# Designing an antibody Fv against a DUF3883 domain-containing protein

Target sequence (residues written without a prefix): MIESKAIEFVAKYYQNLGYSVIDRQKDNVGYDLLVENSIEKLHIEVKGTSGPDRRFFLSRNERRKSEEIPEWRLALVSSALSKPRMKIYTASEMERAFSFDAKCWECTENNQDTSL

Starting Fv (heavy chain H: and light chain L:, each numbered sequentially): VH: DVQLQESGPSLVKPSQTLSLTCSVTGDSITYDAWSWIRKFPGNRLEYMGYVQIDGRTSYNPSLKSRISITRDTSKNQYYLDLNSVTTEDTATYYCANFPHEYWGQGTLVTVSA VL: DIVLTQSPATLSVTPGNSVSLSCRASQSVGNQLHWYQQKSHESPRLLIKYISQRESGIPSRFRGRGRGTRFRLSINSVETEDFGMYFCQQAQNGIFTFGGGTKLEIK

The predicted pose of the binder on its target:
């Protein structure tokens, strides 16, 4: 609900500026939107909040893609269900602007048979 | 209420740089993209360019070598610089947000020797 | 470059009658075709975006239609406040161009 509204808001922003906008959410590519005009092509990860707070969760894959792709951007949409406001960050700007706390662990059973 | 006001010289000599300011009140310019548009004598409109939320710019290709759009978020202002003007740059200059909900009143700039 | 050709250049109409304004693009612009109004001594105003979507506060007598390279703006039952200039504008690939405009004037 919040995420879909935030993505819609970001897509509309780029569409209004004449970008082509392709939804990549289903393609497991580590970002939500591909936006392109005559000059640039950007990989947009969208995060939304219901209030004015700028706090969000970033998956391991999303963070890895931010480190790998120079054209990666974070679009953070606050108050997504009321009066949306957007900020856009490069990966380096995101790393400087936010504190990162680990919130989950991926737990995998050990593979004990290495003779396979 | 968001309001926009253009300011700058009304007369510029050929070969000089035309410099205009758009002052925005009522909201932070960091939340929108901001554009410059001009209307020539004879009522032809030309889209000049814009600066995005993150500060990146896009310019009309016909102006790309001469135009600069910048902003100062601490003053809540954005700017147009158009270098090496000729009499063909005489026009009324407008500032506006995207998607063009808010416009300035326009300022006539005459380029004349 | 995409060229937008508007016709007629001037359209004279008696208030209460309906008009239709033409915009032709030199190549397809997809849905990136928008309409602006400019009255004397005013700033331009966005009327319709994406061919047919009226902006907030725009009366229902304004309607846009078209596809491909041919677009029209219709104004049903023109009111005295509607006189002025009308421009189409395209934004394909983030390159914005305007048509030459149609002047709507009282007959």
């Amino acid at each position: 609900m919040i995420e879909s509204k935030a993505i819609e808001f970001v897509a509309k922003y780029y569409q209004n500026l004449g970008y082509s906008v392709i939804d990549r959410q289903k393609d497991n590519v580590g970002y939500d939107l591909l936006v392109e005009n005559s000059i640039e092509k950007l990989h947009i990860e969208v995060k939304g909040t219901s209030g004015p707070d700028r706090r969000f969760f970033l998956s391991r894959n999303e963070r890895r893609k931010s480190e790998e792709i120079p054209e990666w951007r974070l679009a953070l949409v606050s108050s997504a269900l009321s009066k949306p406001r957007m900020k856009i960050y490069t990966a380096s700007e995101m790393e400087r602007a936010f504190s990162f706390d680990a919130k989950c662990w991926e737990c995998t059973e050990n593979n004990q048979d290495t003779s396979l | 209420d968001v309001q926009l006001q253009e300011s700058g010289p009304s007369l510029v000599k050929p070969s000089q740089t035309l410099s205009l300011t758009c002052s925005v009140t009522g909201d932070s310019i960091t939340y929108d993209a901001w554009s410059w548009i001009r209307k020539f004598p004879g009522n032809r409109l030309e889209y000049m360019g814009y600066v995005q939320i993150d500060g990146r710019t896009s310019y009309n290709p016909s102006l790309k070598s001469r135009i600069s759009i910048t902003r100062d978020t601490s003053k809540n202002q954005y700017y147009l610089d158009l270098n090496s003007v000729t009499t063909e740059d005489t026009a009324t200059y407008y500032c506006a947000n995207f998607p063009h909900e808010y416009w300035g009143q326009g300022t006539l700039v005459t380029v004349s020797a | 470059d995409i060229v937008l050709t508007q016709s007629p250049a001037t359209l004279s109409v008696t208030p209460g009658n309906s008009v239709s304004l033409s915009c032709r693009a030199s190549q397809s612009v997809g849905n990136q075709l928008h309409w602006y109004q400019q009255k004397s001594h005013e700033s331009p105003r966005l009327l319709i975006k994406y061919i047919s979507q009226r902006e907030s506060g725009i009366p229902s007598r304004f309607r846009g239609r078209g596809r491909g390279t041919r677009f029209r703006l219709s104004i049903n039952s023109v009111e005295t406040e509607d006189f002025g200039m009308y421009f189409c504008q395209q934004a394909q690939n983030g390159i914005f161009t305007f048509g030459g405009g149609t002047k709507l004037e009282i007959k």

All structures and binding effects described here are inferred by computation, and none has been observed experimentally.

## The edges of the site

Q: In CDR-L3, L:Gly94 forms a backbone hydrogen bond with the target's Gly18. What does L:Gly94 to Val do?

A: It is predicted to be neutral, so the starting design remains the parent, the design on which edits are made. Valine gives up that bond but rests against Asn37 and Ile39, while the L:Asn93 side chain gains hydrogen bonds to Ser38. Gains and losses may cancel.

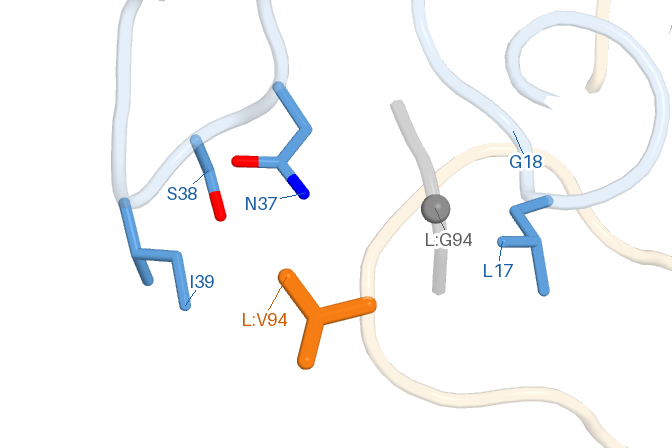
L:Gly94 to Val near Gly18, Asn37 and Ile39, with the old side chain gray, the new one orange and target residues blue. Throughout, dashed lines are the polar contacts of just the one model drawn; a bond that most other predictions lack is treated as absent in the text.

Q: H:Asp27 in CDR-H1 makes a salt bridge with Arg85. How does H:Asp27 to Glu fare?

A: The modelled interaction is essentially unchanged, and the parent stays. Glutamate keeps the salt bridge, suggesting that either length of acidic side chain can reach the flexible arginine.

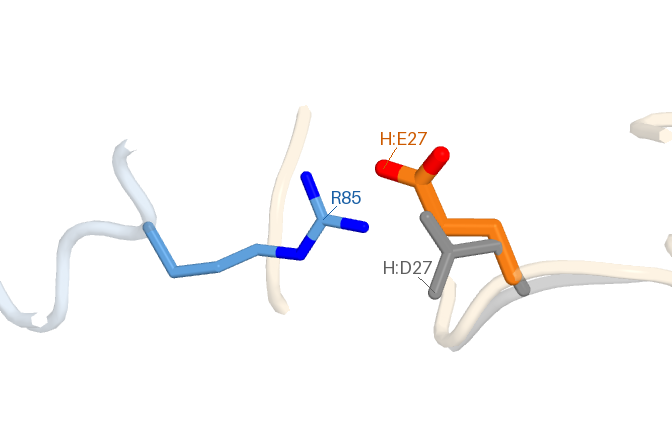
H:Asp27 to Glu beside Arg85.

Q: What if H:Asp27 to Glu is paired with L:Ala91 to Arg, in CDR-L3, where alanine only grazes Gly18?

A: This mutant is predicted to bind better and becomes the parent, carrying both edits. The salt bridge persists, and L:Arg91 reaches far enough to hydrogen-bond with the backbone of Asn16. Since the glutamate was neutral alone, the arginine probably supplies the gain.

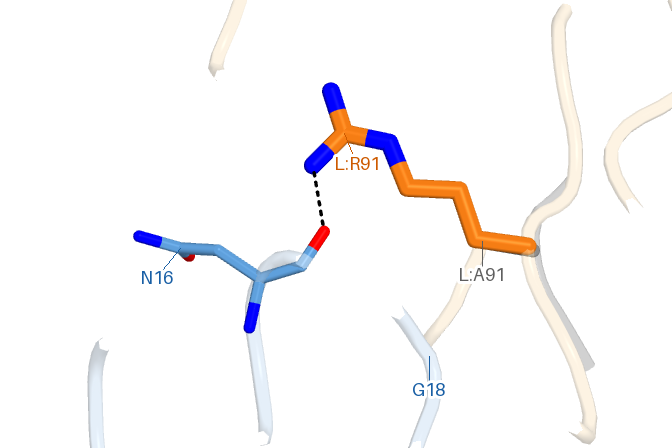
L:Ala91 to Arg near Asn16 and Gly18.

## Around the helix bearing Tyr13 and Leu17

Q: H:Tyr31 in CDR-H1 lies against Arg85, and H:Tyr50 in CDR-H2 against Leu17. What follows from H:Tyr31 to Gln with H:Tyr50 to Ile?

A: The pair is strongly disfavored by the calculation, and neither edit is kept. No reliable bound arrangement emerges. Losing the broad surfaces of the aromatic rings may be the cause, though the edits cannot be judged separately.

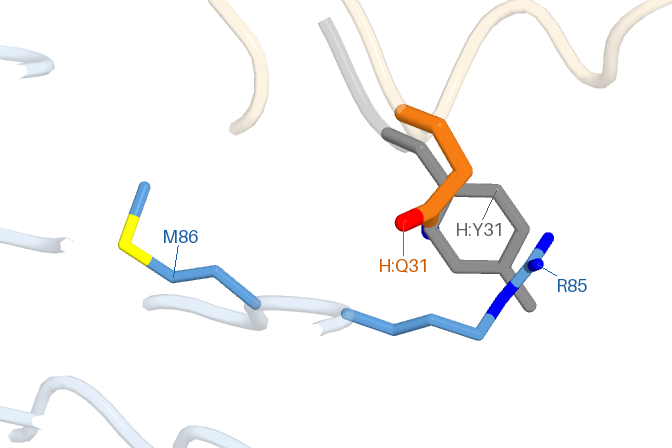
H:Tyr31 to Gln with Arg85 and Met86.

Q: H:Asp54 in CDR-H2 contacts Ile88, and L:Phe96 in CDR-L3 contacts Leu17. How do H:Asp54 to Asn and L:Phe96 to Tyr perform together?

A: The modelled interaction gets much weaker, so the parent stands. Both contacts survive, and the tyrosine even adds a hydrogen bond to the Leu17 backbone, so the contacts do not explain the drop. Burying a hydroxyl or removing the charge could each carry a cost.

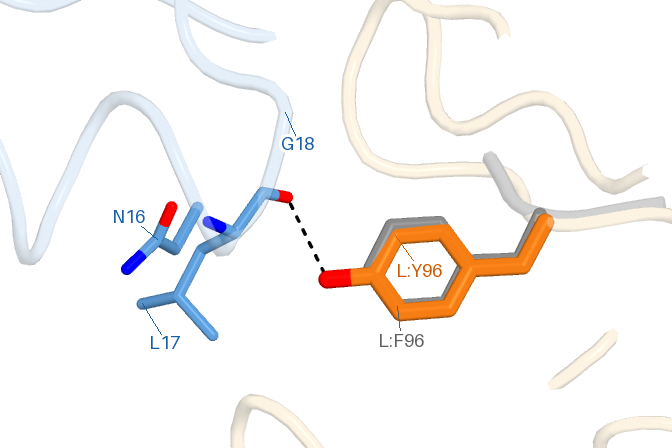
L:Phe96 to Tyr near Asn16, Leu17 and Gly18.

Q: H:Gln52 in CDR-H2 hydrogen-bonds to Tyr13 and Tyr19 while touching Leu17, and L:Gln32 in CDR-L1 bonds to the Gln15 backbone. What is expected of H:Gln52 to Met plus L:Gln32 to Leu?

A: The mutant is predicted to bind far worse and is dropped. The model cannot place it on the target with confidence. Neither nonpolar replacement can reproduce an amide's hydrogen bonds, which plausibly help position the Fv.

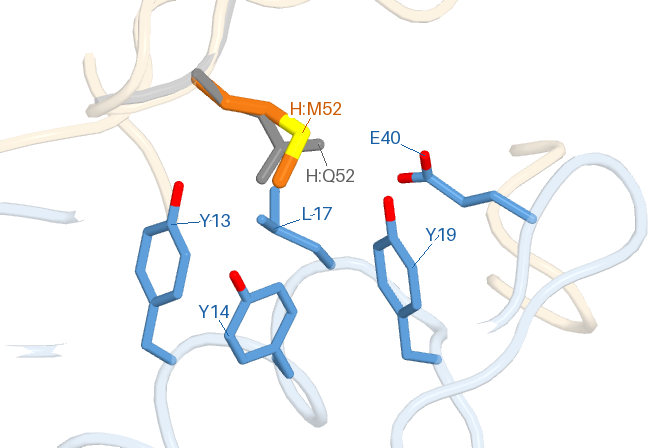
H:Gln52 to Met among Tyr13, Leu17 and Tyr19.

Q: H:Ser58 in CDR-H2 brushes Ile39, and H:Pro99 in CDR-H3 sits against Asn16. What comes of H:Ser58 to Lys with H:Pro99 to Leu?

A: The combination is predicted to be highly deleterious and is not retained. Lysine only skims Asn37 and Ile39, while leucine meets Tyr13 instead of Asn16. H:Tyr31 gains a bond to Arg54, and H:Ile53 gains contact with Lys87 and Ile88, but H:Gln52 loses its bonds to Tyr13 and Tyr19, and L:Asn93 its bond to Gly18. The Fv seems to shift, perhaps because leucine is bulkier and less rigid than proline.

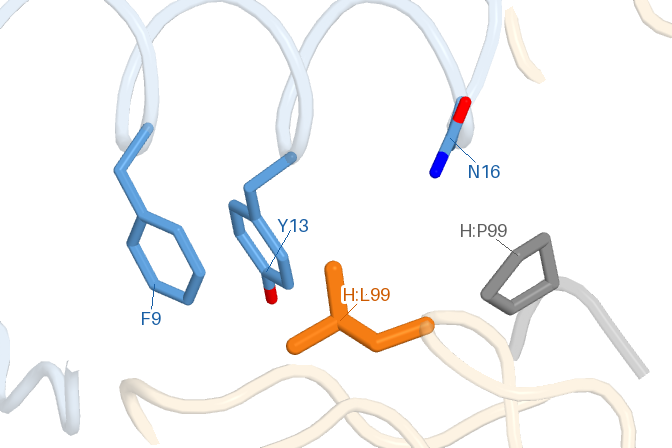
H:Pro99 to Leu near Phe9, Tyr13 and Asn16, with the old binder laid onto the new pose.

Q: H:Glu27 pairs with Arg85, and H:Gln52 links Tyr13 and Tyr19. What about H:Glu27 to Trp together with H:Gln52 to Leu?

A: Predicted binding is much worse, and the parent is unchanged. Tryptophan lies against Arg85 without a salt bridge, and leucine hardly reaches Tyr13, Leu17 or Tyr19. New contacts from H:Tyr31 to Lys87 and H:Ile53 to Ile88 apparently cannot make up for the lost polar interactions.

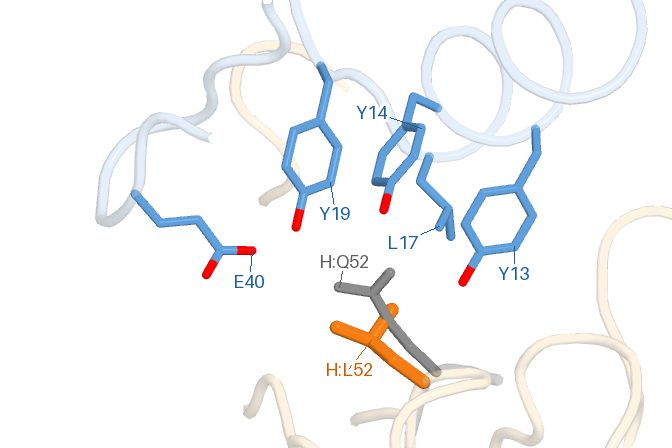
H:Gln52 to Leu among Tyr13, Leu17 and Tyr19.

Q: H:Tyr50 touches Leu17, and H:Asp54 touches Ile88. How does the calculation treat H:Tyr50 to Phe with H:Asp54 to Ser?

A: It disfavors them, and both are discarded. The new residues keep those contacts, and H:Tyr31 gains a hydrogen bond to Arg54, leaving no evident reason for the decline. The missing hydroxyl or carboxylate might matter indirectly.

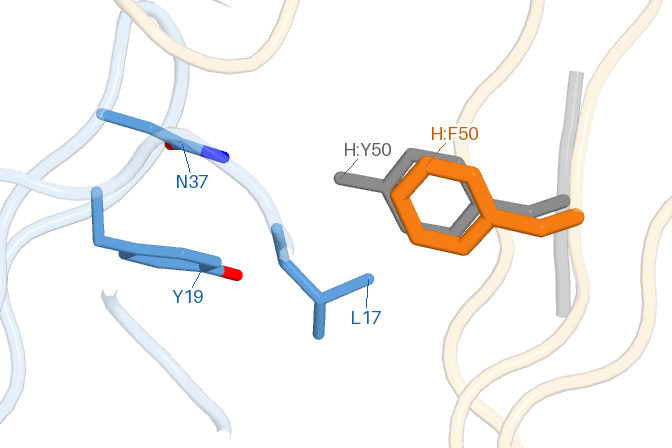
H:Tyr50 to Phe near Leu17, Tyr19 and Asn37.

## The Tyr13 and Met86 patch and its surroundings

Q: H:Ile53 in CDR-H2 nestles against Tyr13 and Met86, and its backbone hydrogen-bonds to Tyr13. What is the effect of H:Ile53 to Asp?

A: This single edit is predicted to be severely deleterious and is set aside. No dependable complex is found. A carboxylate would probably have to shed its water against this largely nonpolar patch, with little in return.

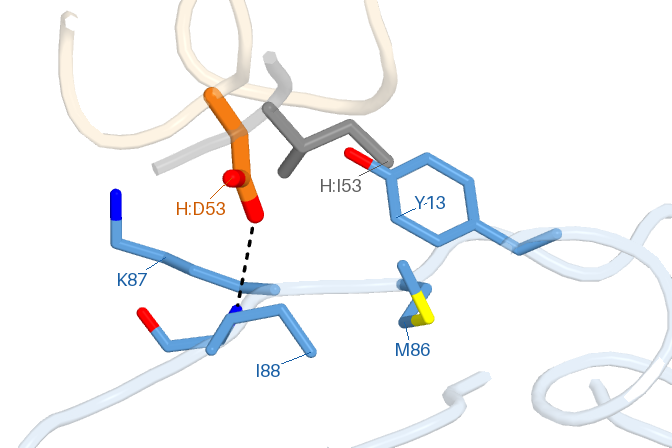
H:Ile53 to Asp with Tyr13, Met86 and Ile88.

Q: With H:Ile53 on that patch and L:Gly94 bonded to Gly18, what happens on combining H:Ile53 to Leu and L:Gly94 to Val?

A: The modelled interaction gets stronger, and both edits pass into a new parent. Leucine preserves the isoleucine's interactions and extends to Ile88. Valine again meets Asn37 and Ile39, while L:Asn93 now bonds to Ser38 through its side chain instead of its backbone. Valine alone was neutral in the starting design, so leucine's wider coverage is the likelier contributor, although the edits may cooperate.

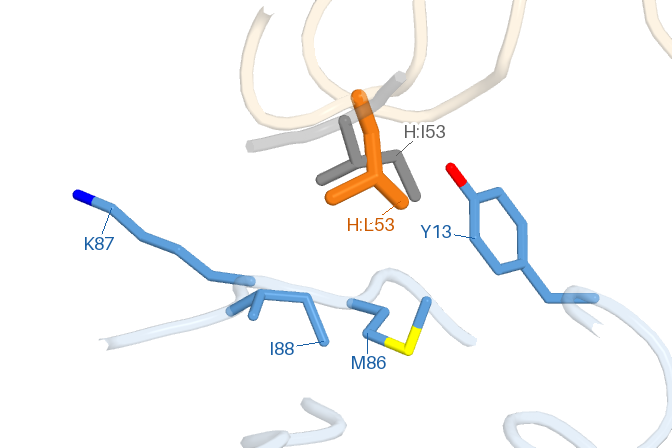
H:Ile53 to Leu with Tyr13, Met86 and Ile88.

Q: H:Phe98 in CDR-H3 rests on Asn16 and Leu17. How does H:Phe98 to Ile compare?

A: The edit is predicted to be beneficial, and this mutant takes over as the parent. Isoleucine touches the same residues, so the contacts alone give no explanation. A smaller, branched side chain may fit more comfortably at the end of the helix.

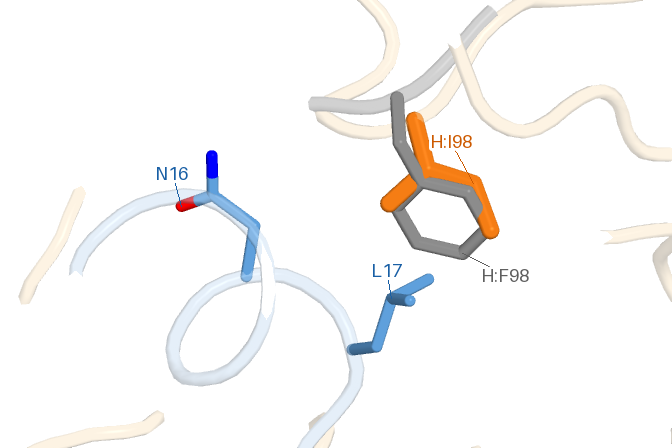
H:Phe98 to Ile beside Asn16 and Leu17.

Q: H:Asp32 in CDR-H1 has only marginal contact with Tyr13, while H:Leu53 covers Tyr13, Met86 and Ile88. What results from H:Asp32 to Asn and H:Leu53 to Asn?

A: The mutant is predicted to bind worse and does not replace the parent. H:Asn32 stays marginal. H:Asn53 adds a side-chain hydrogen bond to Tyr13 but leaves Met86 and Ile88 uncovered. That looks like a poor trade, though the charge lost at H:32 could also contribute.

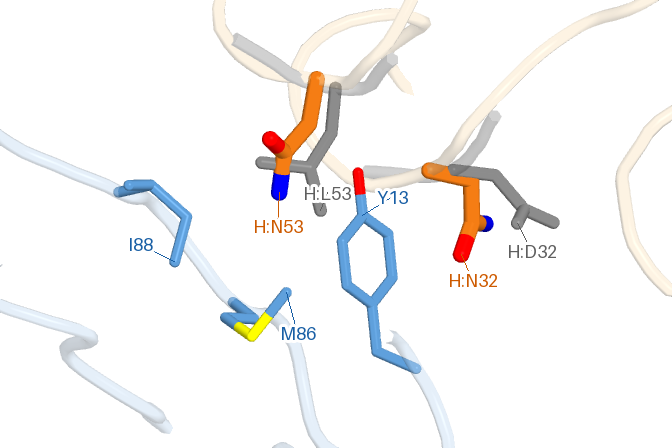
H:Leu53 to Asn and H:Asp32 to Asn near Tyr13, Met86 and Ile88.

Q: H:Leu53 occupies that same patch, and L:Val94 lies against Asn37 and Ile39. What do H:Leu53 to Asp and L:Val94 to Arg do?

A: The calculation disfavors them heavily, and neither is adopted. The binding position becomes uncertain. Aspartate at H:53 had this effect by itself in an earlier parent, so little can be concluded about the arginine.

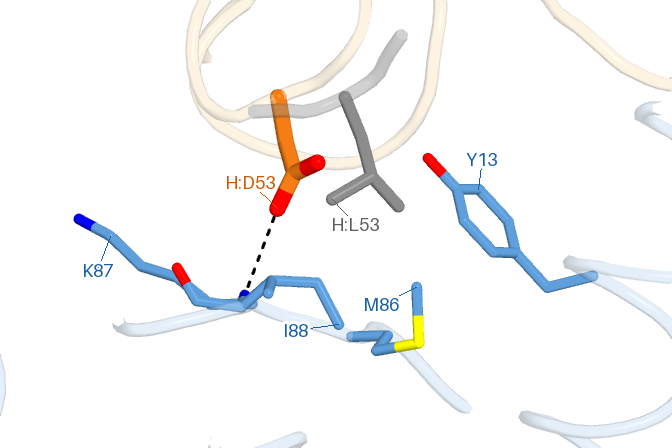
H:Leu53 to Asp with Tyr13, Met86 and Ile88.

## Gln15, Asn16 and the rim of Leu17

Q: H:Asp54 now just grazes Ile88. L:Tyr50 in CDR-L2 leans on Gln15 and hydrogen-bonds to the Gln15 and Asn16 backbones and the Asn16 side chain. How does H:Asp54 to Glu with L:Tyr50 to Leu fare?

A: The modelled interaction gets weaker, and the parent is retained. Glutamate makes only glancing contact with Tyr13. Leucine still touches Gln15 but forms none of the tyrosine's hydrogen bonds, a plausible source of the decline, though the glutamate may share in it.

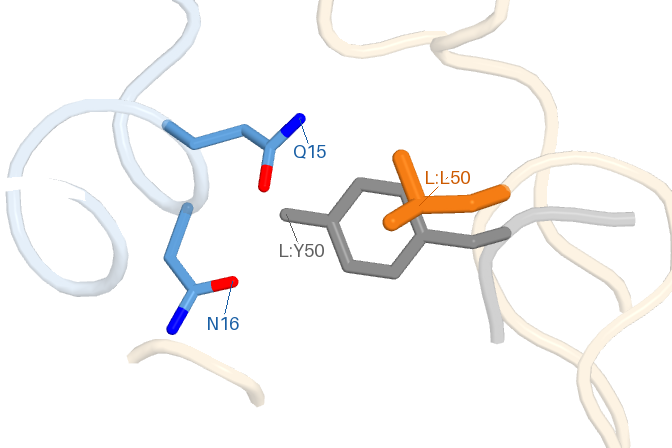
L:Tyr50 to Leu beside Gln15 and Asn16.

Q: L:Gln32 bonds to the Gln15 backbone, and L:Phe96 presses against Leu17. What is the outcome of L:Gln32 to His with L:Phe96 to Ile?

A: They are predicted to be strongly deleterious and are left behind. Histidine scarcely meets Gln15, and isoleucine has no consistent target contact. L:Tyr50 loses its contact with Gln15 and its bond to the Asn16 backbone, and L:Asn93 its bond to Gly18. Although H:Tyr50 gains a bond to the Leu17 backbone and L:Arg91 one to the Asn16 side chain, the light chain appears less well seated.

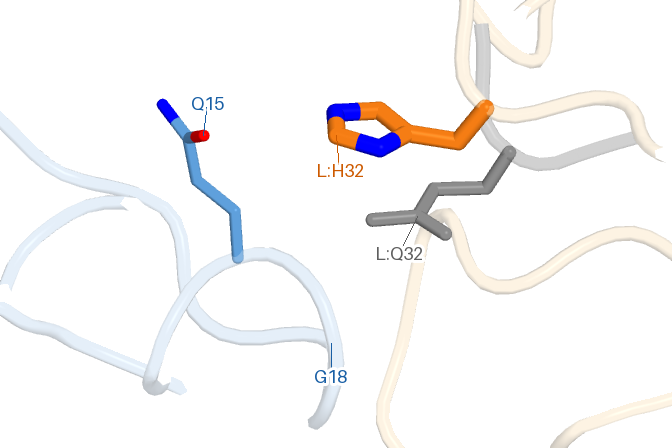
L:Gln32 to His near Gln15 and Gly18.

Q: H:Asp54 sits at the fringe of Ile88, and L:Phe96 against Leu17. What about H:Asp54 to Tyr plus L:Phe96 to Glu?

A: This mutant is predicted to bind much worse, so the parent stays. No trustworthy pose is obtained. A charge beside the hydrophobic Leu17 is a likely problem, but the bulky tyrosine could also interfere.

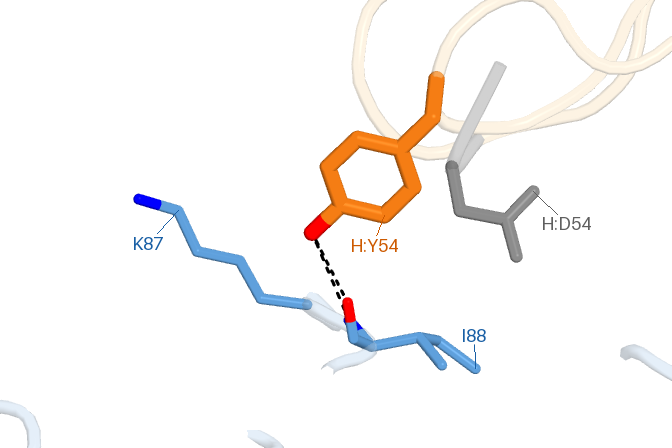
H:Asp54 to Tyr near Lys87 and Ile88.

Q: H:Tyr50 also flanks Leu17. What does H:Tyr50 to Glu do alone?

A: The edit is disfavored by the calculation and is not carried forward. Glutamate still touches Leu17, but H:Gln52 loses its hydrogen bond to Tyr13. Tyrosine may both suit the leucine better and help hold the nearby glutamine in place.

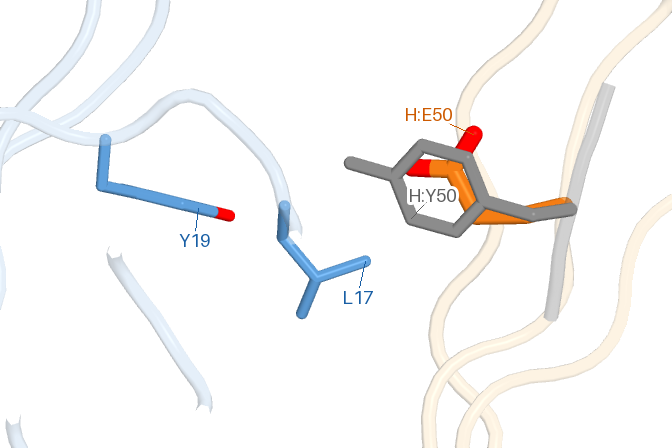
H:Tyr50 to Glu near Leu17 and Tyr19.

## What this target wants from a binder

The best design combines H:Asp27 to Glu, H:Ile53 to Leu, H:Phe98 to Ile, L:Ala91 to Arg and L:Gly94 to Val. It is predicted to bind far better than the starting Fv, with a confidently modelled interface.

Final sequence: VH: DVQLQESGPSLVKPSQTLSLTCSVTGESITYDAWSWIRKFPGNRLEYMGYVQLDGRTSYNPSLKSRISITRDTSKNQYYLDLNSVTTEDTATYYCANIPHEYWGQGTLVTVSA VL: DIVLTQSPATLSVTPGNSVSLSCRASQSVGNQLHWYQQKSHESPRLLIKYISQRESGIPSRFRGRGRGTRFRLSINSVETEDFGMYFCQQRQNVIFTFGGGTKLEIK

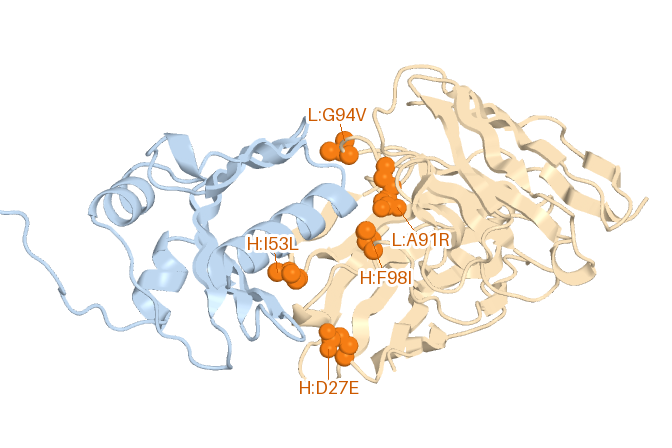
The whole final complex, with the target pale blue, the binder pale orange and side chains that differ from the start as orange spheres.

The predictions favor enclosing Leu17 in hydrophobic side chains: aromatic H:Tyr50 and L:Phe96, with H:Ala33 and the branched H:Ile98. The Tyr13, Met86 and Ile88 patch also prefers a nonpolar partner at H:53, with leucine present in the best design.

Around these patches, the predictions favor well-placed hydrogen bonds. H:Gln52 engages Tyr13 and Tyr19, while L:Gln32, L:Tyr50 and L:Arg91 meet the backbone of Gln15 and Asn16, and L:Asn93 holds Gly18 and Ser38. At the edges, either acid at H:27 pairs with Arg85, H:Arg56 pairs with Glu40, and valine is accommodated at L:94.

The clearest things to avoid, according to the calculation, are aspartate at H:53 and glutamate at H:50. Replacing H:Tyr31, H:Gln52, H:Asp54, H:Pro99, L:Gln32, L:Tyr50 or L:Phe96 also accompanied weaker predicted binding, but always alongside another edit, so each one's importance is less certain.